# Mutating a minibinder against a DNA polymerase V subunit

The target is the autoproteolytic subunit of DNA polymerase V from Pseudomonas, an error-prone enzyme that copies past DNA damage. The sequence used here may cover just one domain of the subunit.

Target sequence: MNSISVIGRIRVEPASGLLPVFTSRLSCGFPSPAEDLIEEMSSLDDIAVANPPATYLVRSGGDSMIDAGIWPNDVIVVDRSKKAVNRSIVVAIHEGEFVCKRLVIAGDVVLLCPENTSYSPIVIADKESLIIWGVCTFNLHRLCPV

Starting design, a helical minibinder of 80 residues: EKIEKLEKLFELALEKVKDEEDKAELFYVYFEWVKKAFLNKGDKEGLLKLYEFMKKYPEFFKEEQLEELRELLEELRRSQ

Predicted complex (target, then binder):
Amino acid sequence: MNSISVIGRIRVEPASGLLPVFTSRLSCGFPSPAEDLIEEMSSLDDIAVANPPATYLVRSGGDSMIDAGIWPNDVIVVDRSKKAVNRSIVVAIHEGEFVCKRLVIAGDVVLLCPENTSYSPIVIADKESLIIWGVCTFNLHRLCPV
Amino acid sequence: EKIEKLEKLFELALEKVKDEEDKAELFYVYFEWVKKAFLNKGDKEGLLKLYEFMKKYPEFFKEEQLEELRELLEELRRSQ
């Protein structure tokens, strides 16, 4: 069973950590000087948080979504105000546990699909028993060890 | 064994679904799963069963999926 935990809720306060945004896409071969290409300032919240009062950070506890780029211990940005649609990656409450899965809706059939072939899709027999807690919008994967 | 369980799962779901676009979505999910299992784990049986499904329900698959399956099956034959 792949579980997640809620880390916290995004504050409504204005972002104070503005960072320069480079206007050029990086080339792996010959990077240009970055300072000449900075045209705007933004914060991580401005990039990743569309609705702060409804947005939470959750930590991924397993590997059932690895093929969607969500690794164990990643931090997922979840918007509880966003309506889940077919193929949304969601945090759902299923059989009393929080799970992160891809939602598949095909008429009256609803599936919670892992993004890892080592796990099986779950058919939701009673749609009224499925609670979609929120829609996953961004994933923060640490690239540099501490 | 997992492929047989997955096949039965989708067959049961197809019985509940009447709209052609919804059926196509289920076939897309099934197609992608079988493809990944073949590429990741070499599940040849699943690929052959997917081909039989596509022959039975050709209207629910895009031409790109059919061509991709043909390429995968040709690779399977060459490796035998």
């Amino acid at each position: 069973m792949n579980s997640i935990s809620v880390i916290g809720r995004i504050r409504v306060e204005p972002a104070s950590g503005l960072l320069p945004v480079f206007t050029s896409r990086l080339s792996c071969g010959f990077p240009s000087p970055a300072e000449d290409l900075i045209e705007e300032m933004s914060s991580l919240d401005d990039i990743a948080v569309a609705n702060p009062p409804a947005t939470y950070l959750v930590r991924s506890g397993g590997d059932s979504m690895i093929d969607a780029g969500i690794w164990p211990n990643d931090v997922i940005v979840v918007d509880r105000s966003k309506k889940a649609v077919n193929r949304s990656i969601v945090v759902a409450i299923h059989e009393g546990e929080f799970v992160c899965k891809r939602l598949v809706i095909a008429g009256d059939v609803v599936l919670l699909c892992p993004e890892n072939t080592s796990y099986s899709p779950i058919v939701i027999a009673d749609k009224e028993s499925l609670i979609i807690w929120g829609v996953c919008t961004f994933n923060l994967h640490r690239l540099c060890p501490v | 064994e997992k492929i047989e369980k997955l096949e039965k799962l989708f067959e049961l779901a197809l019985e509940k679904v009447k709209d052609e676009e919804d059926k196509a979505e289920l076939f897309y999910v099934y197609f992608e799963w079988v493809k990944k299992a073949f590429l990741n784990k070499g599940d040849k049986e699943g690929l052959l069963k997917l081909y039989e499904f596509m022959k039975k329900y050709p209207e629910f698959f895009k031409e790109e999926q059919l061509e991709e399956l043909r390429e995968l099956l040709e690779e399977l034959r060459r490796s035998q």

The site on the target combines a hydrophobic patch (Val104, Ala106, Val109, Leu111, Pro121 and Val123) with polar neighbors, among them Asp67, Asn86, Arg87 and the loop around Glu115 and Thr117. The binder faces it with its first two helices.

Every structure and binding outcome here is a prediction drawn from computer-built interfaces, not a measurement. All mutations are in the binder, and each mutant is compared with the template, the best design up to that point.

## K2M

Lys2, at the start of the binder's first helix, hydrogen-bonds to the backbone of target Ser118. What happens with methionine there?

By the model, the mutant is more likely to bind, and it becomes the template. Met2 gives up the hydrogen bond and rests against target Tyr119 and Ser120. A flexible nonpolar chain may gain more from covering this loop than lysine does from an exposed hydrogen bond.

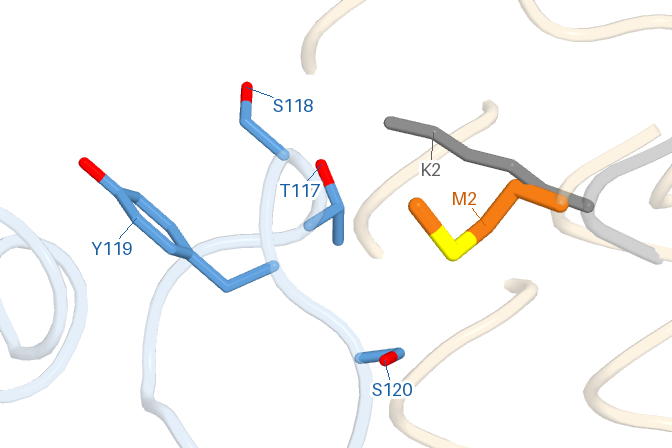
K2M beside target Ser118, Tyr119 and Ser120, with the old side chain gray, the new one orange and target residues blue. Dashes in these pictures mark polar contacts in a single prediction; the description keeps to bonds found in a majority of the models.

## E25D

In the binder's second helix, Glu25 hydrogen-bonds to target Asn86, forms a salt bridge with Arg87 and touches Ala106. Can aspartate do the same job?

The model finds this mutant far less likely to bind and cannot place it reliably on the target. The charge is unchanged, so reach is the probable issue: aspartate is one methylene group shorter. The template keeps Glu25.

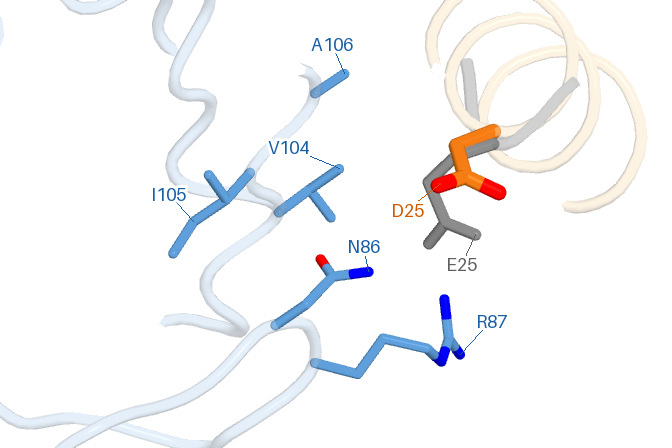
E25D with target Asn86, Arg87 and Ala106.

## E25Y+L26F+A37Y

Glu25 engages target Asn86 and Arg87, Leu26 lies against Ala106 and Val109, and Ala37 meets Thr117. How does the second helix fare with aromatic rings at all three positions?

Binding becomes much less likely in the model, and the mutant is dropped. No dependable arrangement of the complex emerges. Losing the glutamate could be enough, given E25D, although the added bulk may also crowd the interface.

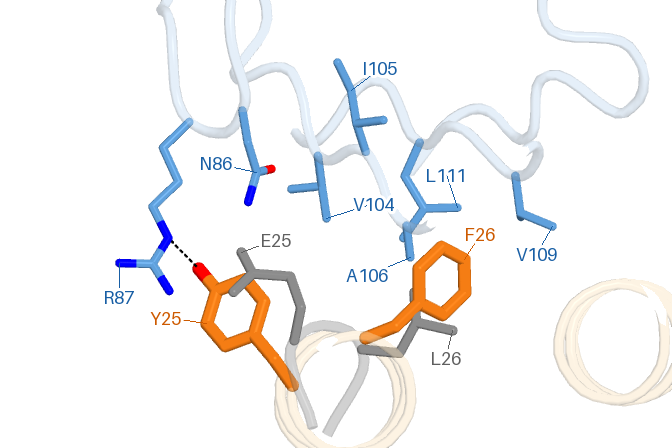
E25Y+L26F near target Asn86, Arg87, Ala106 and Val109.

## L9G+V29F+A37K

Binder Leu9, in the first helix, touches target Pro121 and Val123. In the second, Val29 contacts Val104 and Ala37 contacts Thr117. What follows from shrinking the first residue and enlarging the other two?

The mutant is far less likely to bind, by the model, so the template stands. Its position on the target is uncertain. Glycine removes a hydrophobic side chain and tends to loosen helices, while phenylalanine and lysine need more room, but their effects cannot be separated.

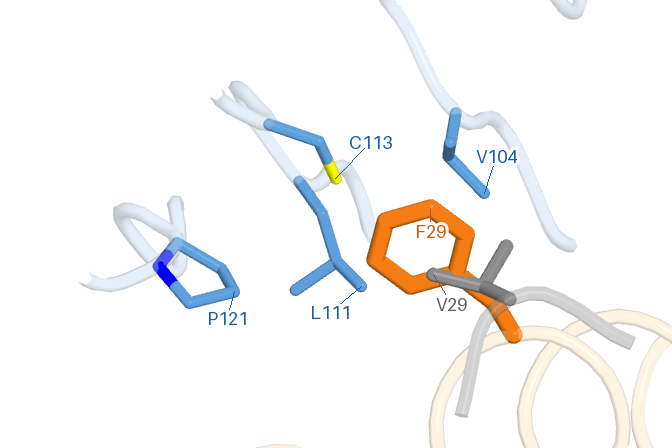
V29F among target Val104, Leu111, Cys113 and Pro121.

## E25H+Y28Q+A37T

Binder Glu25 and Tyr28 both meet target Arg87, one through charge and the other through side-chain packing, while Ala37 sits by Thr117. Will a different set of polar residues serve?

The predicted likelihood of binding falls sharply, and the mutations are discarded. The model offers no trustworthy complex. Histidine lacks the negative charge and glutamine lacks the ring, so Arg87 plausibly loses its partners, though no single mutation can be blamed.

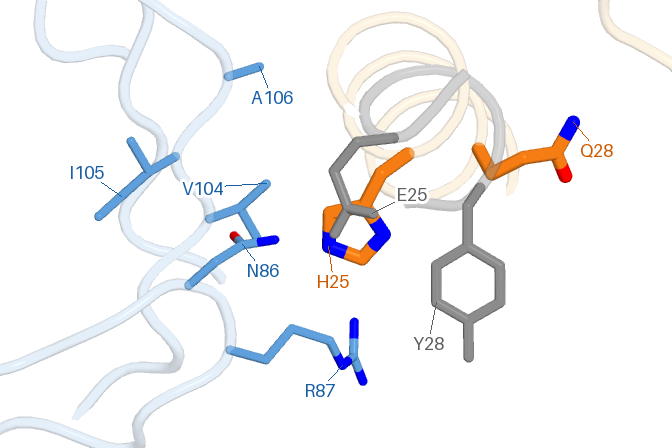
E25H+Y28Q facing target Asn86 and Arg87.

## F60A

Phe60 lies in a binder loop and has no lasting contact with the target. Does trimming it to alanine matter?

It does: the model rates the mutant more likely to bind, and F60A joins the template. Ala60 also stays off the target, but binder Lys16 now touches target Val109. A small adjustment of the binder's fold is conceivable, though the contacts do not establish a cause.

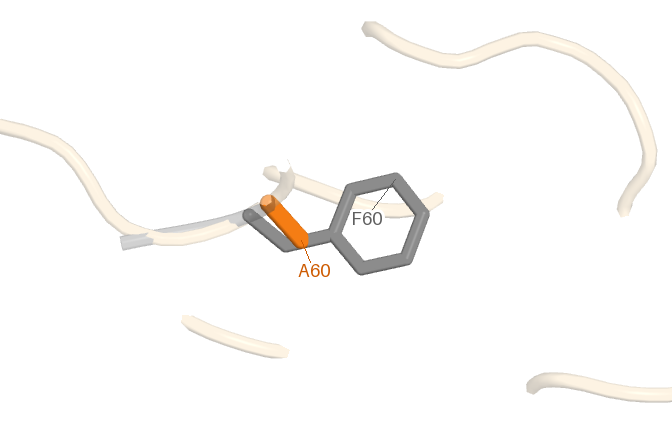
F60A, with no target residue close enough to be drawn.

## F10N+E25K+K36H

Phe10, in the binder's first helix, covers target Leu111. Glu25 pairs with Arg87, and Lys36, further along the second helix, pairs with Glu115. What is the effect of changing all three?

By the model, this mutant is much less likely to bind, and it is set aside. Asn10 has no stable contact. Lys25 touches target Asn86 and Ala106 and hydrogen-bonds to the Ile105 backbone, while His36 only grazes Thr117. Binder Leu26 and Val29 pick up Leu111, but Met2, Leu9 and Ala13 each lose a contact. The new contacts apparently cannot offset the lost salt bridges and the looser fit of the first helix.

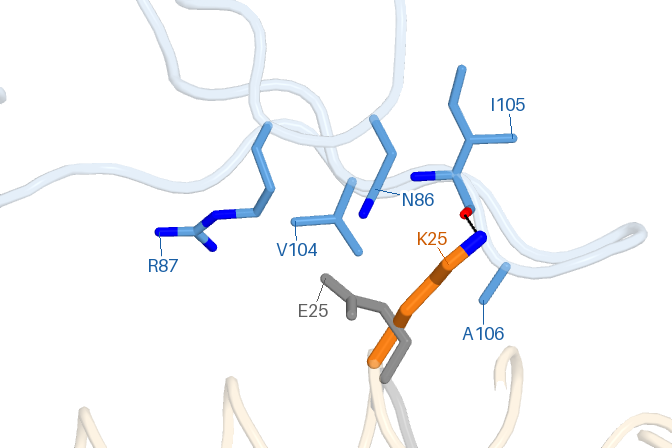
E25K near target Asn86, Arg87, Ile105 and Ala106.

## K36Y

Binder Lys36 forms a salt bridge with target Glu115. How does tyrosine compare when it is the only mutation?

Tyrosine leaves the design far less likely to bind in the model, with no well-defined placement, so Lys36 stays. With target Glu115 and Asp67 nearby, this position probably needs a positive charge. That would also fit the previous mutant, since histidine is mostly neutral.

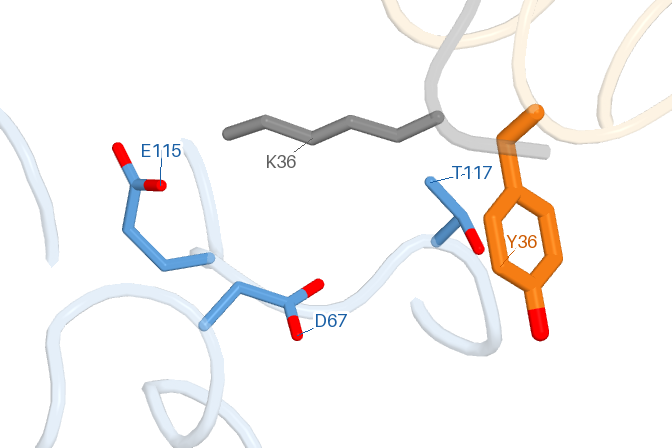
K36Y beside target Asp67, Glu115 and Thr117.

## L9Y+K16F+W33S

In the template, Leu9 touches target Pro121 and Val123, Lys16 touches Val109, and Trp33 leans on Thr117. What if the first helix gains two rings while the second loses one?

The model judges binding much less likely, and the template is retained. It finds no convincing way to seat the mutant. Serine may leave a gap where tryptophan was, and the new rings may fit poorly, but these remain guesses.

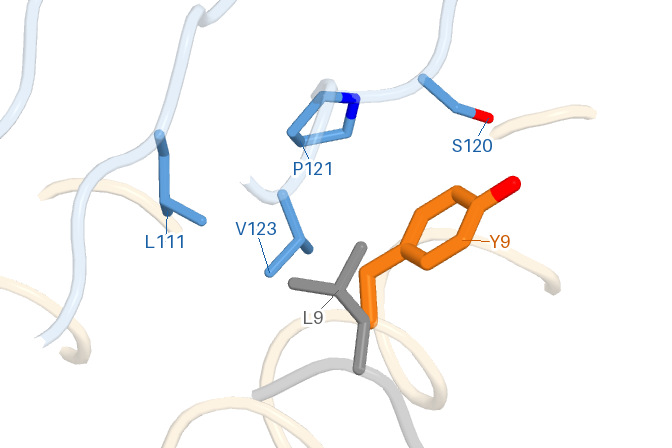
L9Y near target Leu111, Pro121 and Val123.

## D22M

Asp22, early in the binder's second helix, touches target Ala106 and hydrogen-bonds to the backbone of Gly107. Does methionine suit this spot?

This mutant is far less likely to bind, by the model, and is not kept. Its binding position is unresolved. Methionine cannot replace aspartate as a good acceptor for a backbone hydrogen bond, which suggests that this bond helps locate the helix.

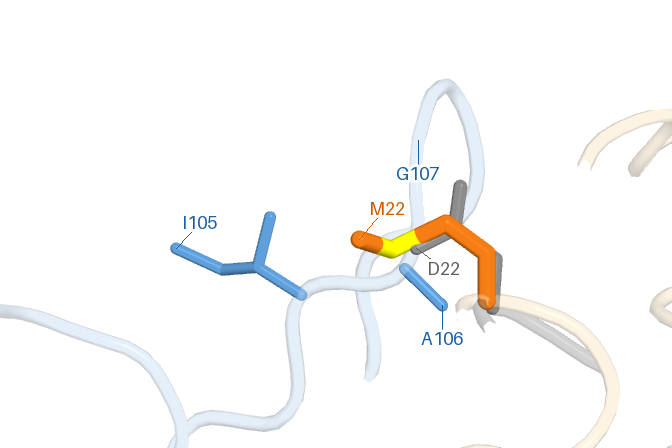
D22M next to target Ala106 and Gly107.

## A13L+K36R+N40K

Ala13, in the binder's first helix, touches target Val109. In the second helix, Lys36 pairs with Glu115 and Asn40 just brushes Asp67. What do leucine, arginine and lysine bring?

Together they make the design more likely to bind, by the model, and all three enter the template. Leu13 spans target Val109 and Leu111. Arg36 keeps the Glu115 salt bridge and reaches Asp67, with which Lys40 forms its own salt bridge. Binder Leu9 loses Pro121, and Lys16 loses Val109. Fuller hydrophobic coverage and better charge matching are both plausible reasons, but no mutation can be credited individually.

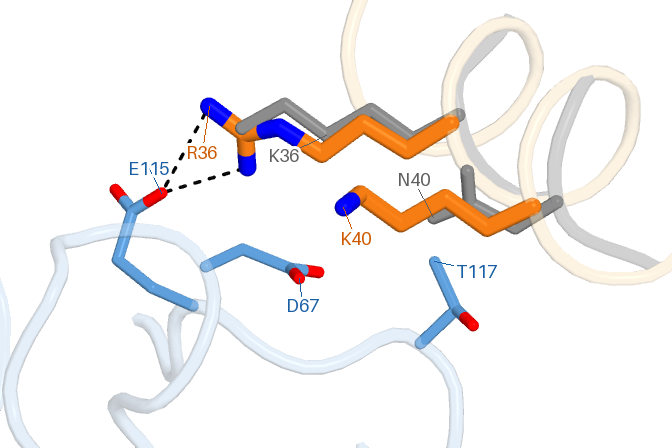
K36R+N40K with target Asp67, Glu115 and Thr117.

## V17M+D22V+Y28N

Val17, in the loop after the binder's first helix, contacts target Val109. Asp22 bonds to the Gly107 backbone, and Tyr28 lies along Arg87. How does the design respond to replacing them?

Its modelled likelihood of binding drops steeply, so the template is unchanged. The predicted complex is too uncertain to inspect. Valine, like methionine earlier, cannot supply Asp22's hydrogen bond, and the other two mutations may add to the cost.

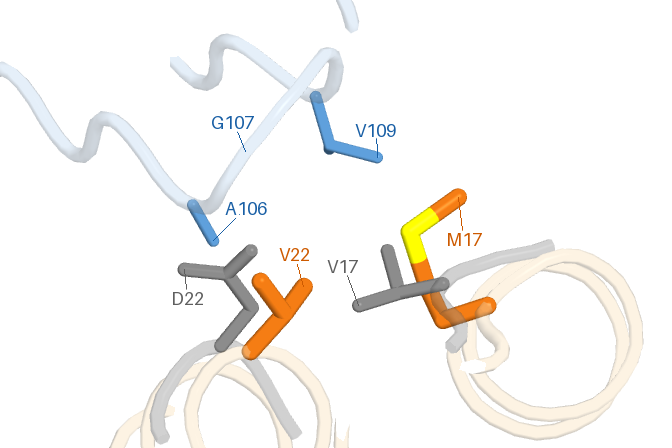
V17M+D22V around target Ala106, Gly107 and Val109.

## L9I+F10L+A37M

Binder Leu9 now contacts target Val123, Phe10 contacts Leu111 and Pro121, and Ala37 contacts Thr117. Are other nonpolar residues interchangeable with these?

Not in this combination: the model makes the mutant far less likely to bind, and it is rejected. Ile9 hardly reaches Val123, Leu10 has no consistent contact, and Met37 still touches Thr117. Binder Leu13 gains Val123, but Glu25 loses Ala106, and Lys41 loses its hydrogen bonds to Thr117 and Ser118. Shape seems to matter as well as hydrophobicity, and the longer methionine may push the helix away from the target loop.

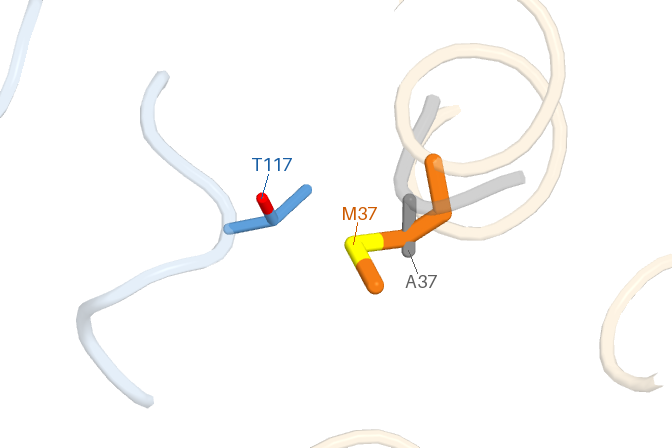
A37M against target Thr117.

## F10Y

Binder Phe10 lies against target Leu111 and Pro121. What does adding a hydroxyl group to its ring do?

The mutant is about as likely to bind as the template, by the model, so Phe10 is retained. Tyr10 keeps Leu111 but not Pro121. Asparagine and leucine both lost contact here, albeit alongside other mutations, so an aromatic ring may be the useful feature.

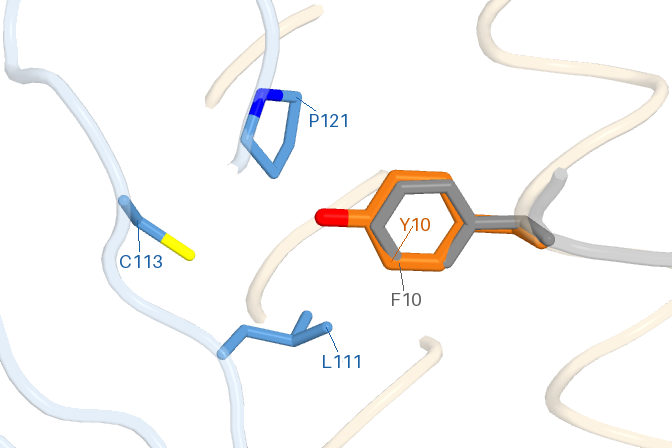
F10Y near target Leu111, Cys113 and Pro121.

## F27A

Phe27 belongs to the binder's second helix but makes no regular contact with the target. What comes of removing its ring?

The model considers this mutant more likely to bind, and it becomes the template. Ala27 does not engage the target either, so the contacts leave the gain unexplained. Alanine's preference for helices is one possible factor.

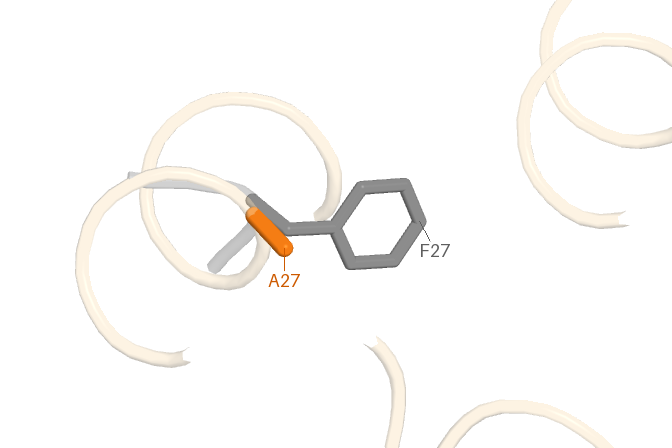
F27A, with no target residue near enough to show.

## L76A

Leu76, in the binder's fourth helix, also has no persistent target contact. How does alanine perform here?

The predicted likelihood of binding is essentially unchanged, and the template keeps Leu76. Ala76 likewise stays clear of the target. Trimming a residue outside the interface evidently does not always help.

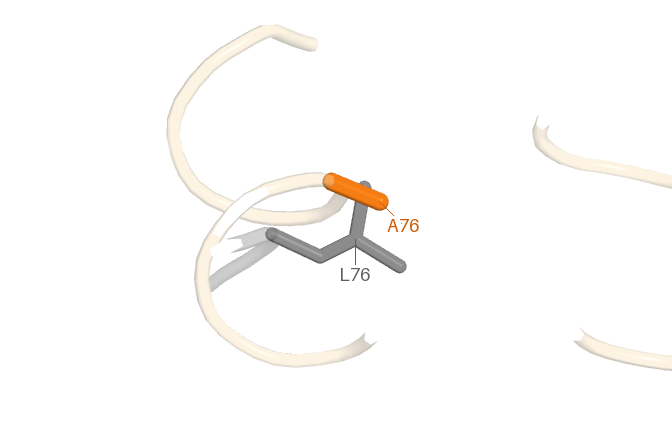
L76A, with no target residue within drawing range.

## The final design

The best design carries K2M+A13L+F27A+K36R+N40K+F60A. By the model, it is far more likely to bind than the starting design, and its interface is predicted with confidence.

Final sequence: EMIEKLEKLFELLLEKVKDEEDKAELAYVYFEWVKRAFLKKGDKEGLLKLYEFMKKYPEAFKEEQLEELRELLEELRRSQ

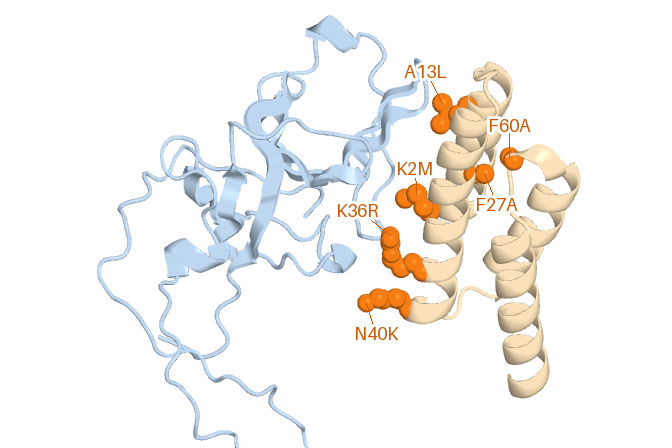
The final complex, with the target pale blue, the binder pale orange and side chains that differ from the start as orange spheres.

## What this target wants from a binder

The predictions favor close-fitting nonpolar side chains over the target's hydrophobic patch. Binder Leu6, Leu9, Leu13 and Val17 cover target Pro121, Val123, Leu111 and Val109, while Leu26 and Val29 meet Ala106 and Val104. Position 10 appears to want an aromatic ring against Leu111, and position 2 does better with methionine than lysine.

Around the patch, they favor matched polar groups. Binder Asp22 bonds to the target's Gly107 backbone, and Glu25 reaches Asn86 and Arg87, with Tyr28 alongside. Positive residues at binder positions 36 and 40 face Glu115 and Asp67, while Trp33, Ala37 and Lys41 meet the Thr117 loop.

The clearest things to avoid, each shown by a single mutation, are shortening Glu25, making Asp22 nonpolar and exchanging the charge at position 36 for tyrosine. Replacing Leu9 or Tyr28, or enlarging Ala37, also looks unfavorable, but only within combined mutants. Away from the interface, the predictions favor alanine at positions 27 and 60, for reasons the contacts do not reveal.